Substitutions in a nanobody designed against a DUF4276 family protein

The target was a DUF4276 family protein from unclassified Desulfobacteraceae, possibly a single domain of it: MVLHIFTEEASFKLMTDYIVPQLLPEGVNFRVYTHQGKQDLEKALESTVPRISRMPGSRILITRDKDTADCRHLKNKLLKLIEEKCQCPYLVRIICHELECWYLGDLQAIKAAYPRFAPDKHINSSVFRNVDNIQNAPEKILNIVPELNKREYLPKLEFSRKVAAHLSVKRNTSTSFRHFVSAVKRLTAIA

The starting nanobody, numbered sequentially along its chain, was: QVQLVESGGGLAQAGGSLRLSCAASGRTYLIEVMAWFRQPPGKEREFVAAGEWDSGKTYYADSVKGRFTISRDNAKNTVYLQMNSLKPEDTAVYYCAAILTGPSTDPKEYNYWGQGTQVTVSS

Predicted structure:
């Protein structure tokens, strides 16, 4: 069995390369496919996905950032693009609102990579009751992580490289992260 | 892609119980939520109960909370509605529905529907 994960960008691959091995049954392999944005991903859904879906033991997980779109409509659109073309089990997951919300779901992983960060000052605030609702999560990270607060923009690849290795499936409070975890488990449980 | 078949409807007396079943077939791995709706005589279709496939989180309309229980048998791809303490107001056609996106009480959001099963509660 091979789990094929399709995503928009390389920063997602950095995170999933650490998380996905923690979720897979023994003997199940995975591969992450990165793309040059939404249109490039959609082209892969029409060509690469159908081809891979005919290979025995394939499972397909399509991921995409919510951005400003409605999650329900976006998920329906992607499902319709592949429903008659994909011959193996598949799922679609929308990342709400963006990948950085998943990192904010595990403040201890951020602390491990950025020692001056103080999770205790933030964990009980109203903002962290639902991290998936944080608008502009990269800006939030800049504002709360002392090692980064002088930067104009979050260095997303550098941040992902430092934090991803410390991520824990059990600690993460993001609902959209938990839906991603459940999709990996559901697809790999199908005989 | 997904087919739904209800069973278990019928006649009950007030205070009685019925158990509805909904069997799913086809690409059942796509289902995110299974729900029950009902259409009372001369009224619009209304939400009754829903269960999320993975989390097991359940949702109930206020009118049935504490009396009805939604449950699932994953091995049979079947969802149940246990209806206790039935009232004449529970008389309706009951529909099973499946949604591929996420939980909703709006019938327009549901992708797949069963044929419906009649439940009649006499006083």
């Amino acid at each position: 069995m091979v789990l094929h994960i399709f995503t928009e960008e390389a920063s997602f691959k950095l995170m999933t390369d650490y998380i996905v091995p923690q979720l897979l049954p023994e003997g199940v392999n995975f591969r992450v496919y990165t793309h040059q944005g939404k249109q490039d991903l959609e082209k892969a859904l029409e060509s690469t996905v159908p081809r891979i879906s005919r290979m025995p033991g394939s499972r397909i997980l399509i991921t995409r950032d919510k951005d400003t779109a409605d999650c329900r409509h976006l998920k329906n659109k992607l499902l319709k693009l592949i429903e008659e073309k994909c011959q193996c089990p598949y799922l679609v997951r929308i990342i709400c609102h963006e990948l950085e919300c998943w990192y904010l779901g595990d403040l201890q992983a951020i602390k491990a990579a950025y020692p001056r960060f103080a999770p205790d000052k933030h964990i009980n605030s109203s903002v962290f009751r639902n991290v998936d609702n944080i608008q502009n999560a990269p800006e939030k990270i800049l504002n709360i992580v002392p090692e980064l607060n002088k930067r104009e923009y979050l260095p997303k690849l550098e941040f992902s490289r430092k934090v991803a290795a410390h991520l824990s499936v059990k600690r993460n409070t993001s609902t959209s992260f938990r839906h991603f975890v459940s999709a990996v488990k559901r697809l790999t449980a199908i005989a | 892609q997904v087919q739904l078949v209800e069973s278990g409807g019928g006649l009950a007396q007030a205070g009685g119980s019925l158990r509805l079943s909904c069997a799913a077939s086809g690409r059942t791995y796509l289902i995110e939520v299974m729900a029950w709706f009902r259409q009372p005589p001369g009224k619009e279709r209304e939400f009754v109960a829903a269960g999320e496939w993975d989390s097991g989180k359940t949702y109930y309309a206020d009118s049935v909370k504490g009396r009805f229980t939604i449950s699932r048998d994953n091995a049979k791809n079947t969802v149940y509605l246990q209806m206790n303490s039935l009232k004449p107001e529970d008389t309706a056609v009951y529909y099973c529905a499946a949604i591929l996106t996420g939980p909703s009480t709006d019938p327009k959001e549901y992708n797949y529907w069963g044929q419906g099963t009649q439940v009649t509660v006499s006083s």

All structures and effects on binding described here came from computational prediction, not from laboratory experiments.

The first step was E32->I in the binder's CDR1, where the glutamate formed salt bridges with the target's K75, R93 and R186. One would expect this variant to bind far more weakly than the template, meaning the best design so far, here the starting one. The complex could no longer be modelled with confidence. Isoleucine cannot pair with those positive charges, which suggested that the glutamate anchored the interface.

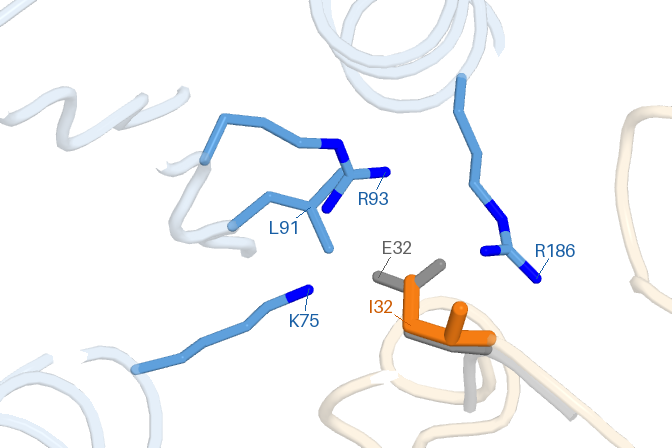
E32->I is shown with the old side chain in gray, the new one in orange, and target residues K75, L91, R93 and R186 in blue. Only one of the repeated predictions is pictured each time, with dashes for its possible hydrogen bonds; some don't hold up in repeat predictions, and the text doesn't count them.

Next came Y29->L, also in CDR1. The tyrosine lay against the target's P89, Y90 and I190, with a backbone hydrogen bond to R186. Relative to the template, this variant was predicted to bind worse. Leucine kept the bond and leaned on R186, but gave up the tyrosine's packing, so that patch seemed to suit a broad ring better.

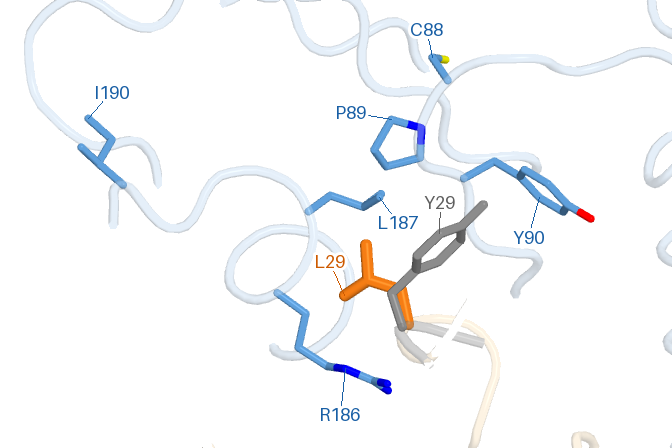
Y29->L is shown beside target residues P89, Y90, R186 and I190.

R27->P + E109->K changed CDR1 and CDR3 together. R27 had hydrogen-bonded to the target backbone at E83 and C86, while E109 packed and formed a salt bridge with the target's R72. The predicted strength of binding shrank sharply. Neither new residue held a steady contact, and binder T101 lost its hydrogen bond to R72. Proline has no hydrogen to donate and lysine would repel R72, so either could have been responsible.

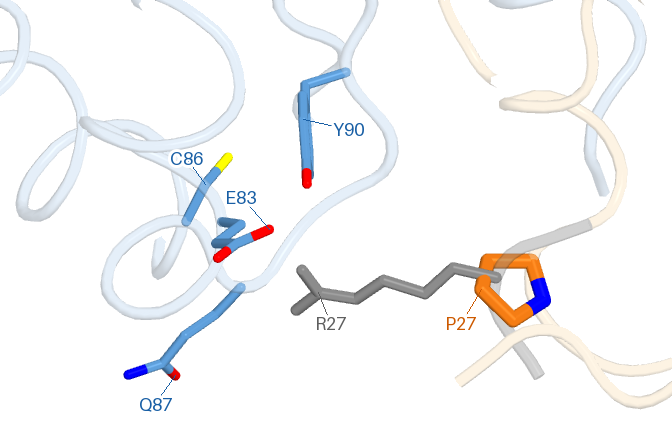
R27->P is shown near target residues E83, C86 and Y90.

Y29->W + E109->D replaced the tyrosine on the target's P89, Y90 and I190 and the glutamate paired with its R72. Together they produced tighter predicted binding, and this variant became the template. Tryptophan covered P89 and I190, kept the bond to R186 and added one to the Y90 backbone, while aspartate preserved the R72 contacts. The indole's extra bond was a plausible cause, though neither substitution was tested alone.

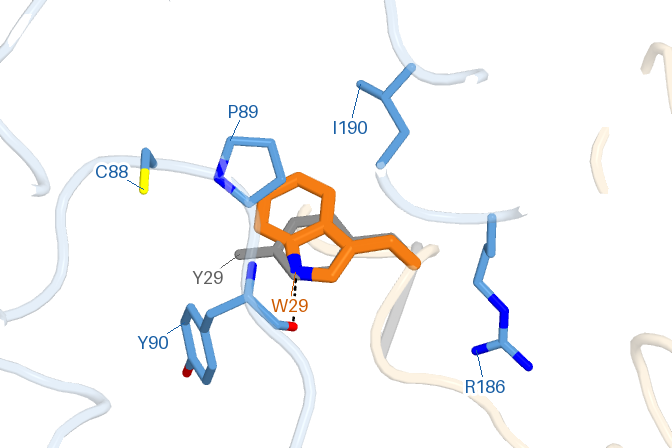
Y29->W is shown with target residues P89, Y90, R186 and I190.

W29->M + L30->G removed that indole along with its CDR1 neighbor, which rested on the target's Y90. One would expect a much weaker binder than the template. Methionine packed against the target's P89, L91, R186 and L187 without the Y90 bond, glycine only grazed L91 and R186, and binder R27 lost a hydrogen bond it had made to Y90. Loosening the hold around Y90 probably mattered.

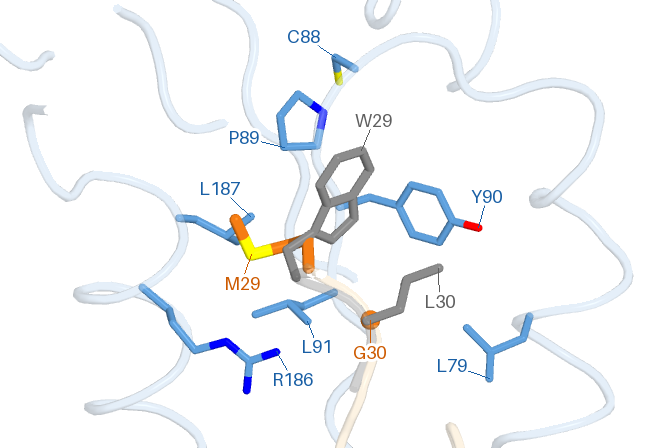
W29->M + L30->G is shown among target residues P89, Y90, L91, R186 and L187.

W29->E + D54->W paired loss of the indole on the target's P89 and I190 with a change in CDR2, where D54 hydrogen-bonded to target S182 and formed a salt bridge with R186. This variant was predicted to bind far worse than the template. Glutamate retained only the R186 backbone bond and I190 packing, and the new tryptophan simply lay against R186. A charge on a nonpolar patch and a missing salt bridge were both likely costs.

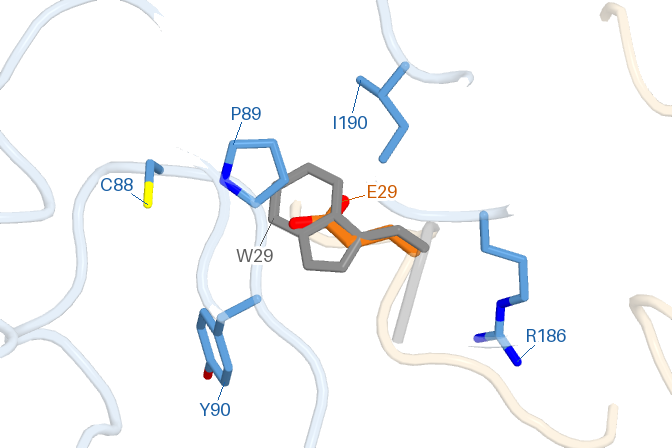
W29->E is shown beside target residues P89, Y90, R186 and I190.

W29->M was then tried alone, again removing the ring that covered the target's P89 and I190 and bonded to Y90. Predicted binding strength fell. Methionine again settled against P89, L91, R186 and L187, but a flexible chain apparently could not substitute for the ring. The fall was smaller than when L30->G accompanied it, suggesting that the binder's L30 contributed too.

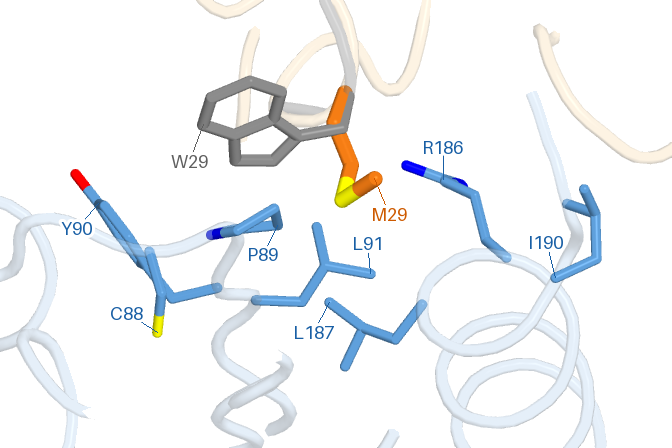
W29->M is shown with target residues P89, Y90, L91, R186, L187 and I190.

I31->V + P103->G altered residues in CDR1 and CDR3 that hydrogen-bonded through their backbones to the target's R186 and R72, respectively. The pair produced looser modelled binding than the template. Both bonds survived, so the contacts did not explain the loss, although glycine may have left CDR3 more mobile.

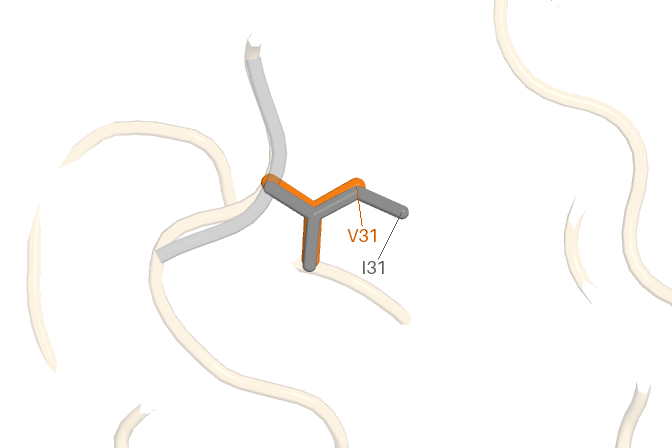
I31->V is shown with no target residue close enough to be drawn.

G102->L added a side chain in CDR3, where glycine offered only a backbone hydrogen bond to the target's R72. One would expect this variant to bind about as tightly as the template, which was retained. Leucine kept the bond and packed against the target's C71 and R72, while binder T101 lost a backbone bond to target K75. There seemed to be room here, but filling it brought no net gain.

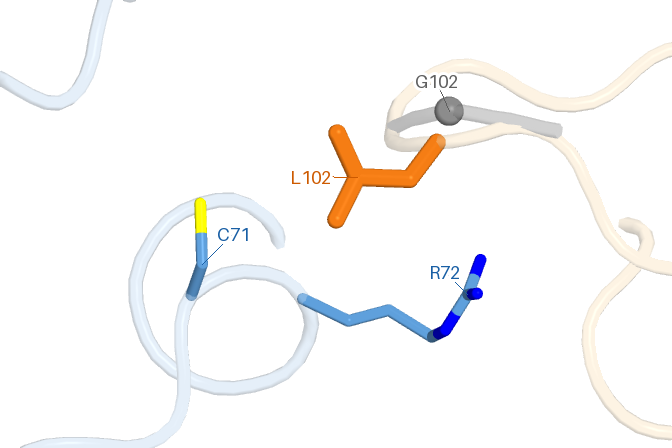
G102->L is shown against target residues C71 and R72.

R27->T + G102->F replaced the arginine bonded to the target's E83, C86 and Y90 and the glycine bonded to its R72. The variant was computed to bind about the same, and the template stood. Threonine made no lasting contact, whereas phenylalanine spread across the target's C71, R72 and K75. A gain may have offset a loss, or both changes may have mattered little.

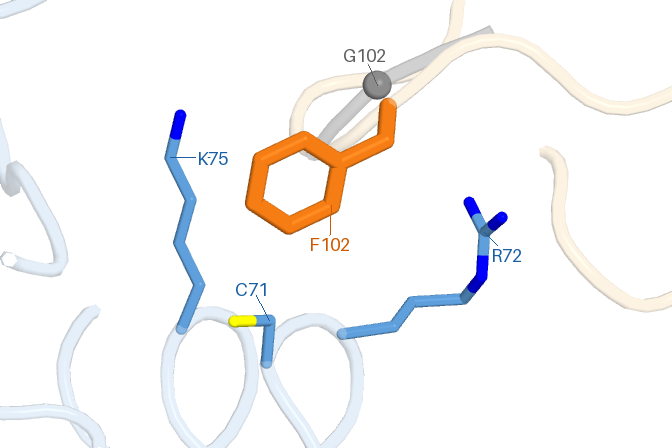
G102->F is shown against target residues C71, R72 and K75.

W53->R changed a CDR2 tryptophan that only brushed the target's R186. Predicted binding strength grew, and this variant became the template. The new arginine packed against R186 despite their like charges, while binder I31 and T101 lost backbone bonds to target R186 and K75. Arginines can stack, particularly with acids nearby, but the contacts did not clearly account for the gain.

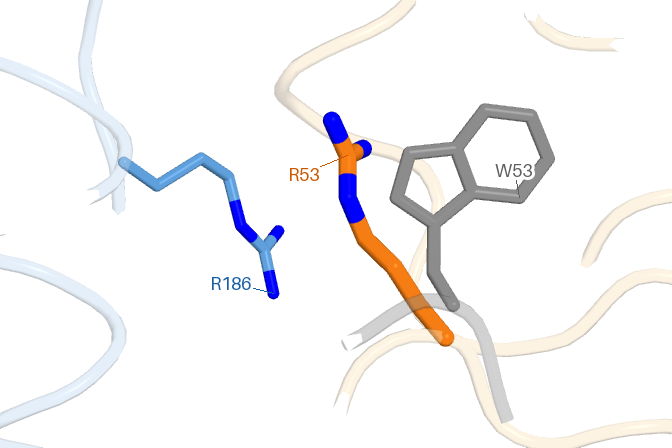
W53->R is shown next to target residue R186.

I31->P + I99->F changed residues in CDR1 and CDR3 that scarcely reached the target's R186 and R72, respectively. The pair produced far looser predicted binding, with no reliable placement of the binder. Since neither isoleucine offered much contact, disturbed loop shape was a likely explanation, though the blame could not be divided.

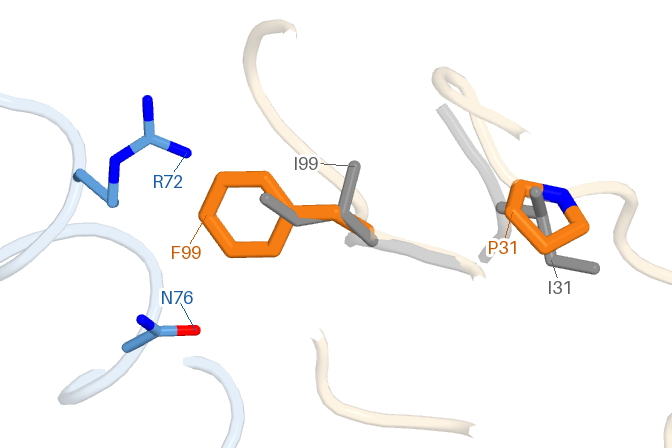
I31->P + I99->F is shown laid onto the template's pose, near target residues R72 and N76.

T101->N replaced a CDR3 threonine that hydrogen-bonded to the target's R72 and packed on R72 and K75. One would expect binding about as tight as that of the template, which stayed in place. Asparagine kept the packing and bonded to the R72 backbone and target N76, but binder D109 lost its R72 salt bridge and L100 its contact with target L79. These changes may have cancelled.

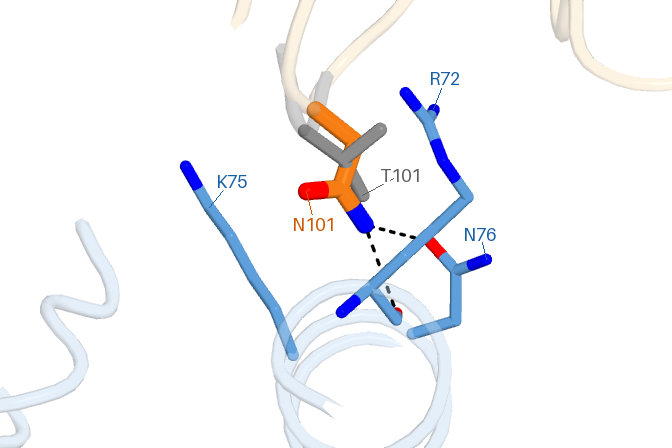
T101->N is shown with target residues R72, K75 and N76.

R27->I + I99->M removed the arginine bonded to the target's E83, C86 and Y90 and the isoleucine lightly touching its R72. This variant was expected to bind much worse than the template. The new isoleucine found no stable partner. Methionine packed on R72, but binder T101 and G102 lost their hydrogen bonds to it, so a disturbed CDR3 may have compounded the loss of R27.

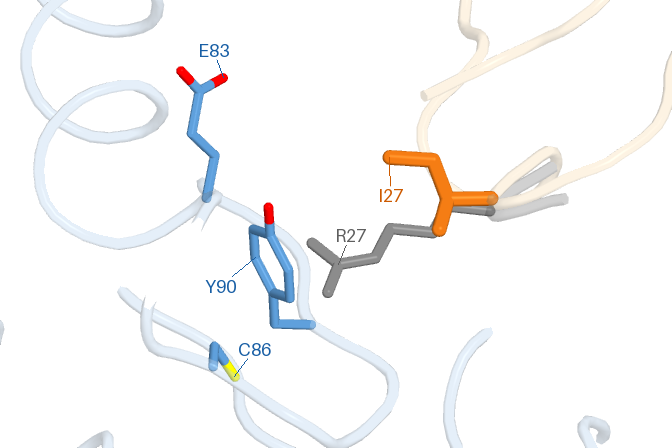
R27->I is shown near target residues E83, C86 and Y90.

I99->P altered only that CDR3 isoleucine at the fringe of the target's R72. Modelled binding strength dropped steeply. Proline made no steady contact, and binder W29 and L100 lost their backbone bonds to target R186 and K75. Such indirect damage suggested that I99 supported the binding loops.

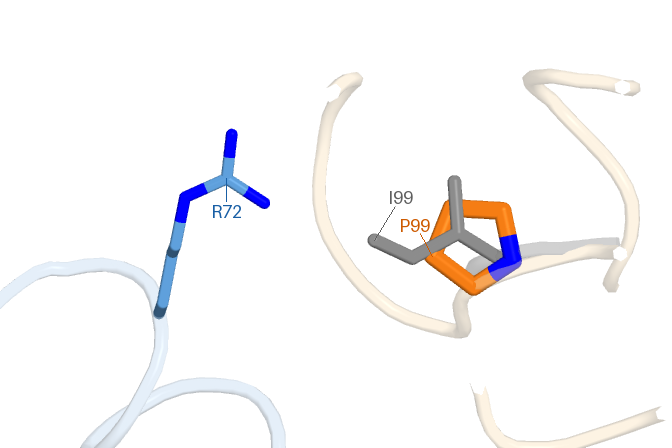
I99->P is shown near target residue R72.

D54->T replaced the CDR2 aspartate that packed and hydrogen-bonded with the target's S182 and formed a salt bridge with R186. It produced much looser predicted binding than the template. Threonine hydrogen-bonded to both residues and packed against S182 and target H179, yet neutral contacts apparently could not replace the negative charge.

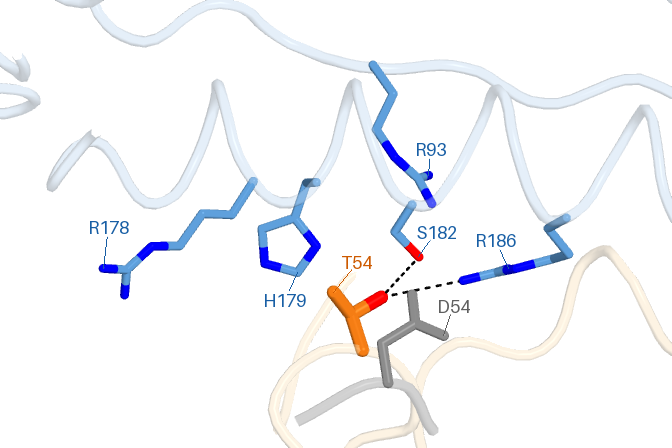
D54->T is shown among target residues R93, H179, S182 and R186.

R27->S + R53->K exchanged the arginine bonded to the target's E83, C86 and Y90 and the one lying against its R186. One would expect weaker binding than the template's. Serine held no consistent contact, and lysine kept a like charge near R186 without the packing. Either loss could have explained the result.

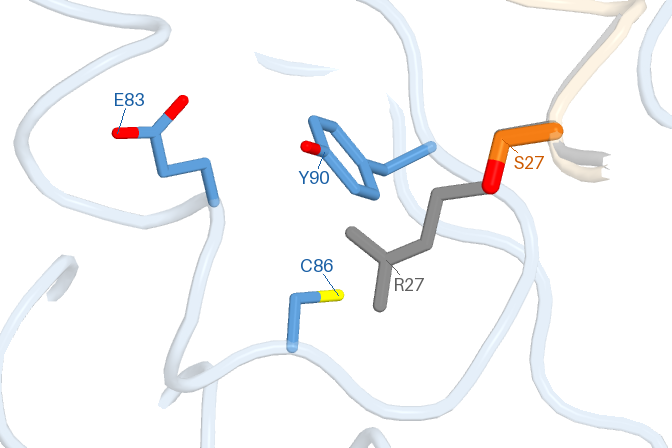
R27->S is shown near target residues E83, C86 and Y90.

G102->Y + P103->F changed adjacent CDR3 residues that each made a backbone hydrogen bond to the target's R72. The variant was predicted to bind better, and it became the template. Both bonds remained, and tyrosine packed across the target's C71, R72 and K75, while phenylalanine added no contact. The packing may have helped, but similar contacts had accompanied unchanged predictions earlier, so neither substitution could be credited alone.

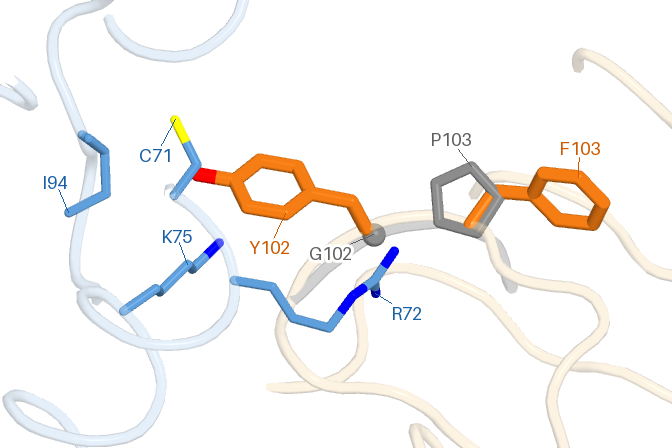
G102->Y + P103->F is shown with target residues C71, R72, K75 and I94.

That variant was the best overall, carrying Y29->W + W53->R + G102->Y + P103->F + E109->D. Its interface was modelled confidently, and it was predicted to bind far better than the starting design.

Its sequence was: QVQLVESGGGLAQAGGSLRLSCAASGRTWLIEVMAWFRQPPGKEREFVAAGERDSGKTYYADSVKGRFTISRDNAKNTVYLQMNSLKPEDTAVYYCAAILTYFSTDPKDYNYWGQGTQVTVSS

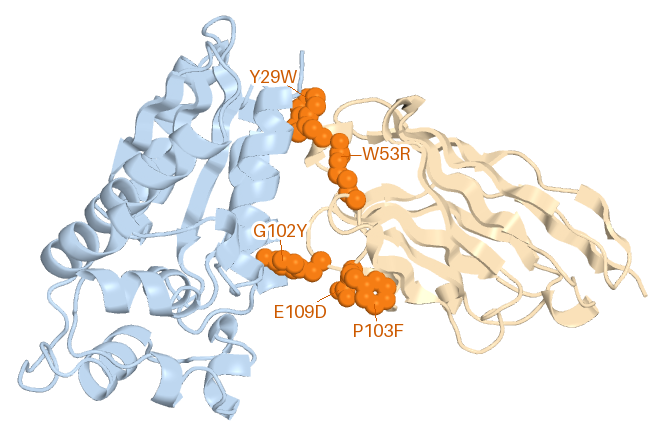
The final complex is shown with the target in pale blue, the binder in pale orange, and side chains differing from the start as orange spheres.

Taken together, the predictions favored acids at binder positions 32 and 54, facing the target's basic cluster of K75, R93 and R186. At binder 29 they favored a large aromatic over target P89 and I190, best of all tryptophan bonded to the Y90 backbone, with L30 retained beside it. Arginine was preferred to tryptophan at binder 53, for uncertain reasons. Along the target helix bearing R72 and K75, they favored CDR3 backbone hydrogen bonds, threonine or asparagine at 101, and the aromatic pair at 102 and 103. An acid at binder 109 and arginine at 27 looked worth keeping, although each lost its contacts in one variant without a net predicted cost.

The predictions argued against neutralizing binder 32 or 54, putting a nonaromatic side chain at 29, or disturbing I99, despite its slight contact. Proline at 27 or 31, glycine at 30 or 103, and lysine at 53 or 109 were also suspect, though each was tested only alongside another substitution.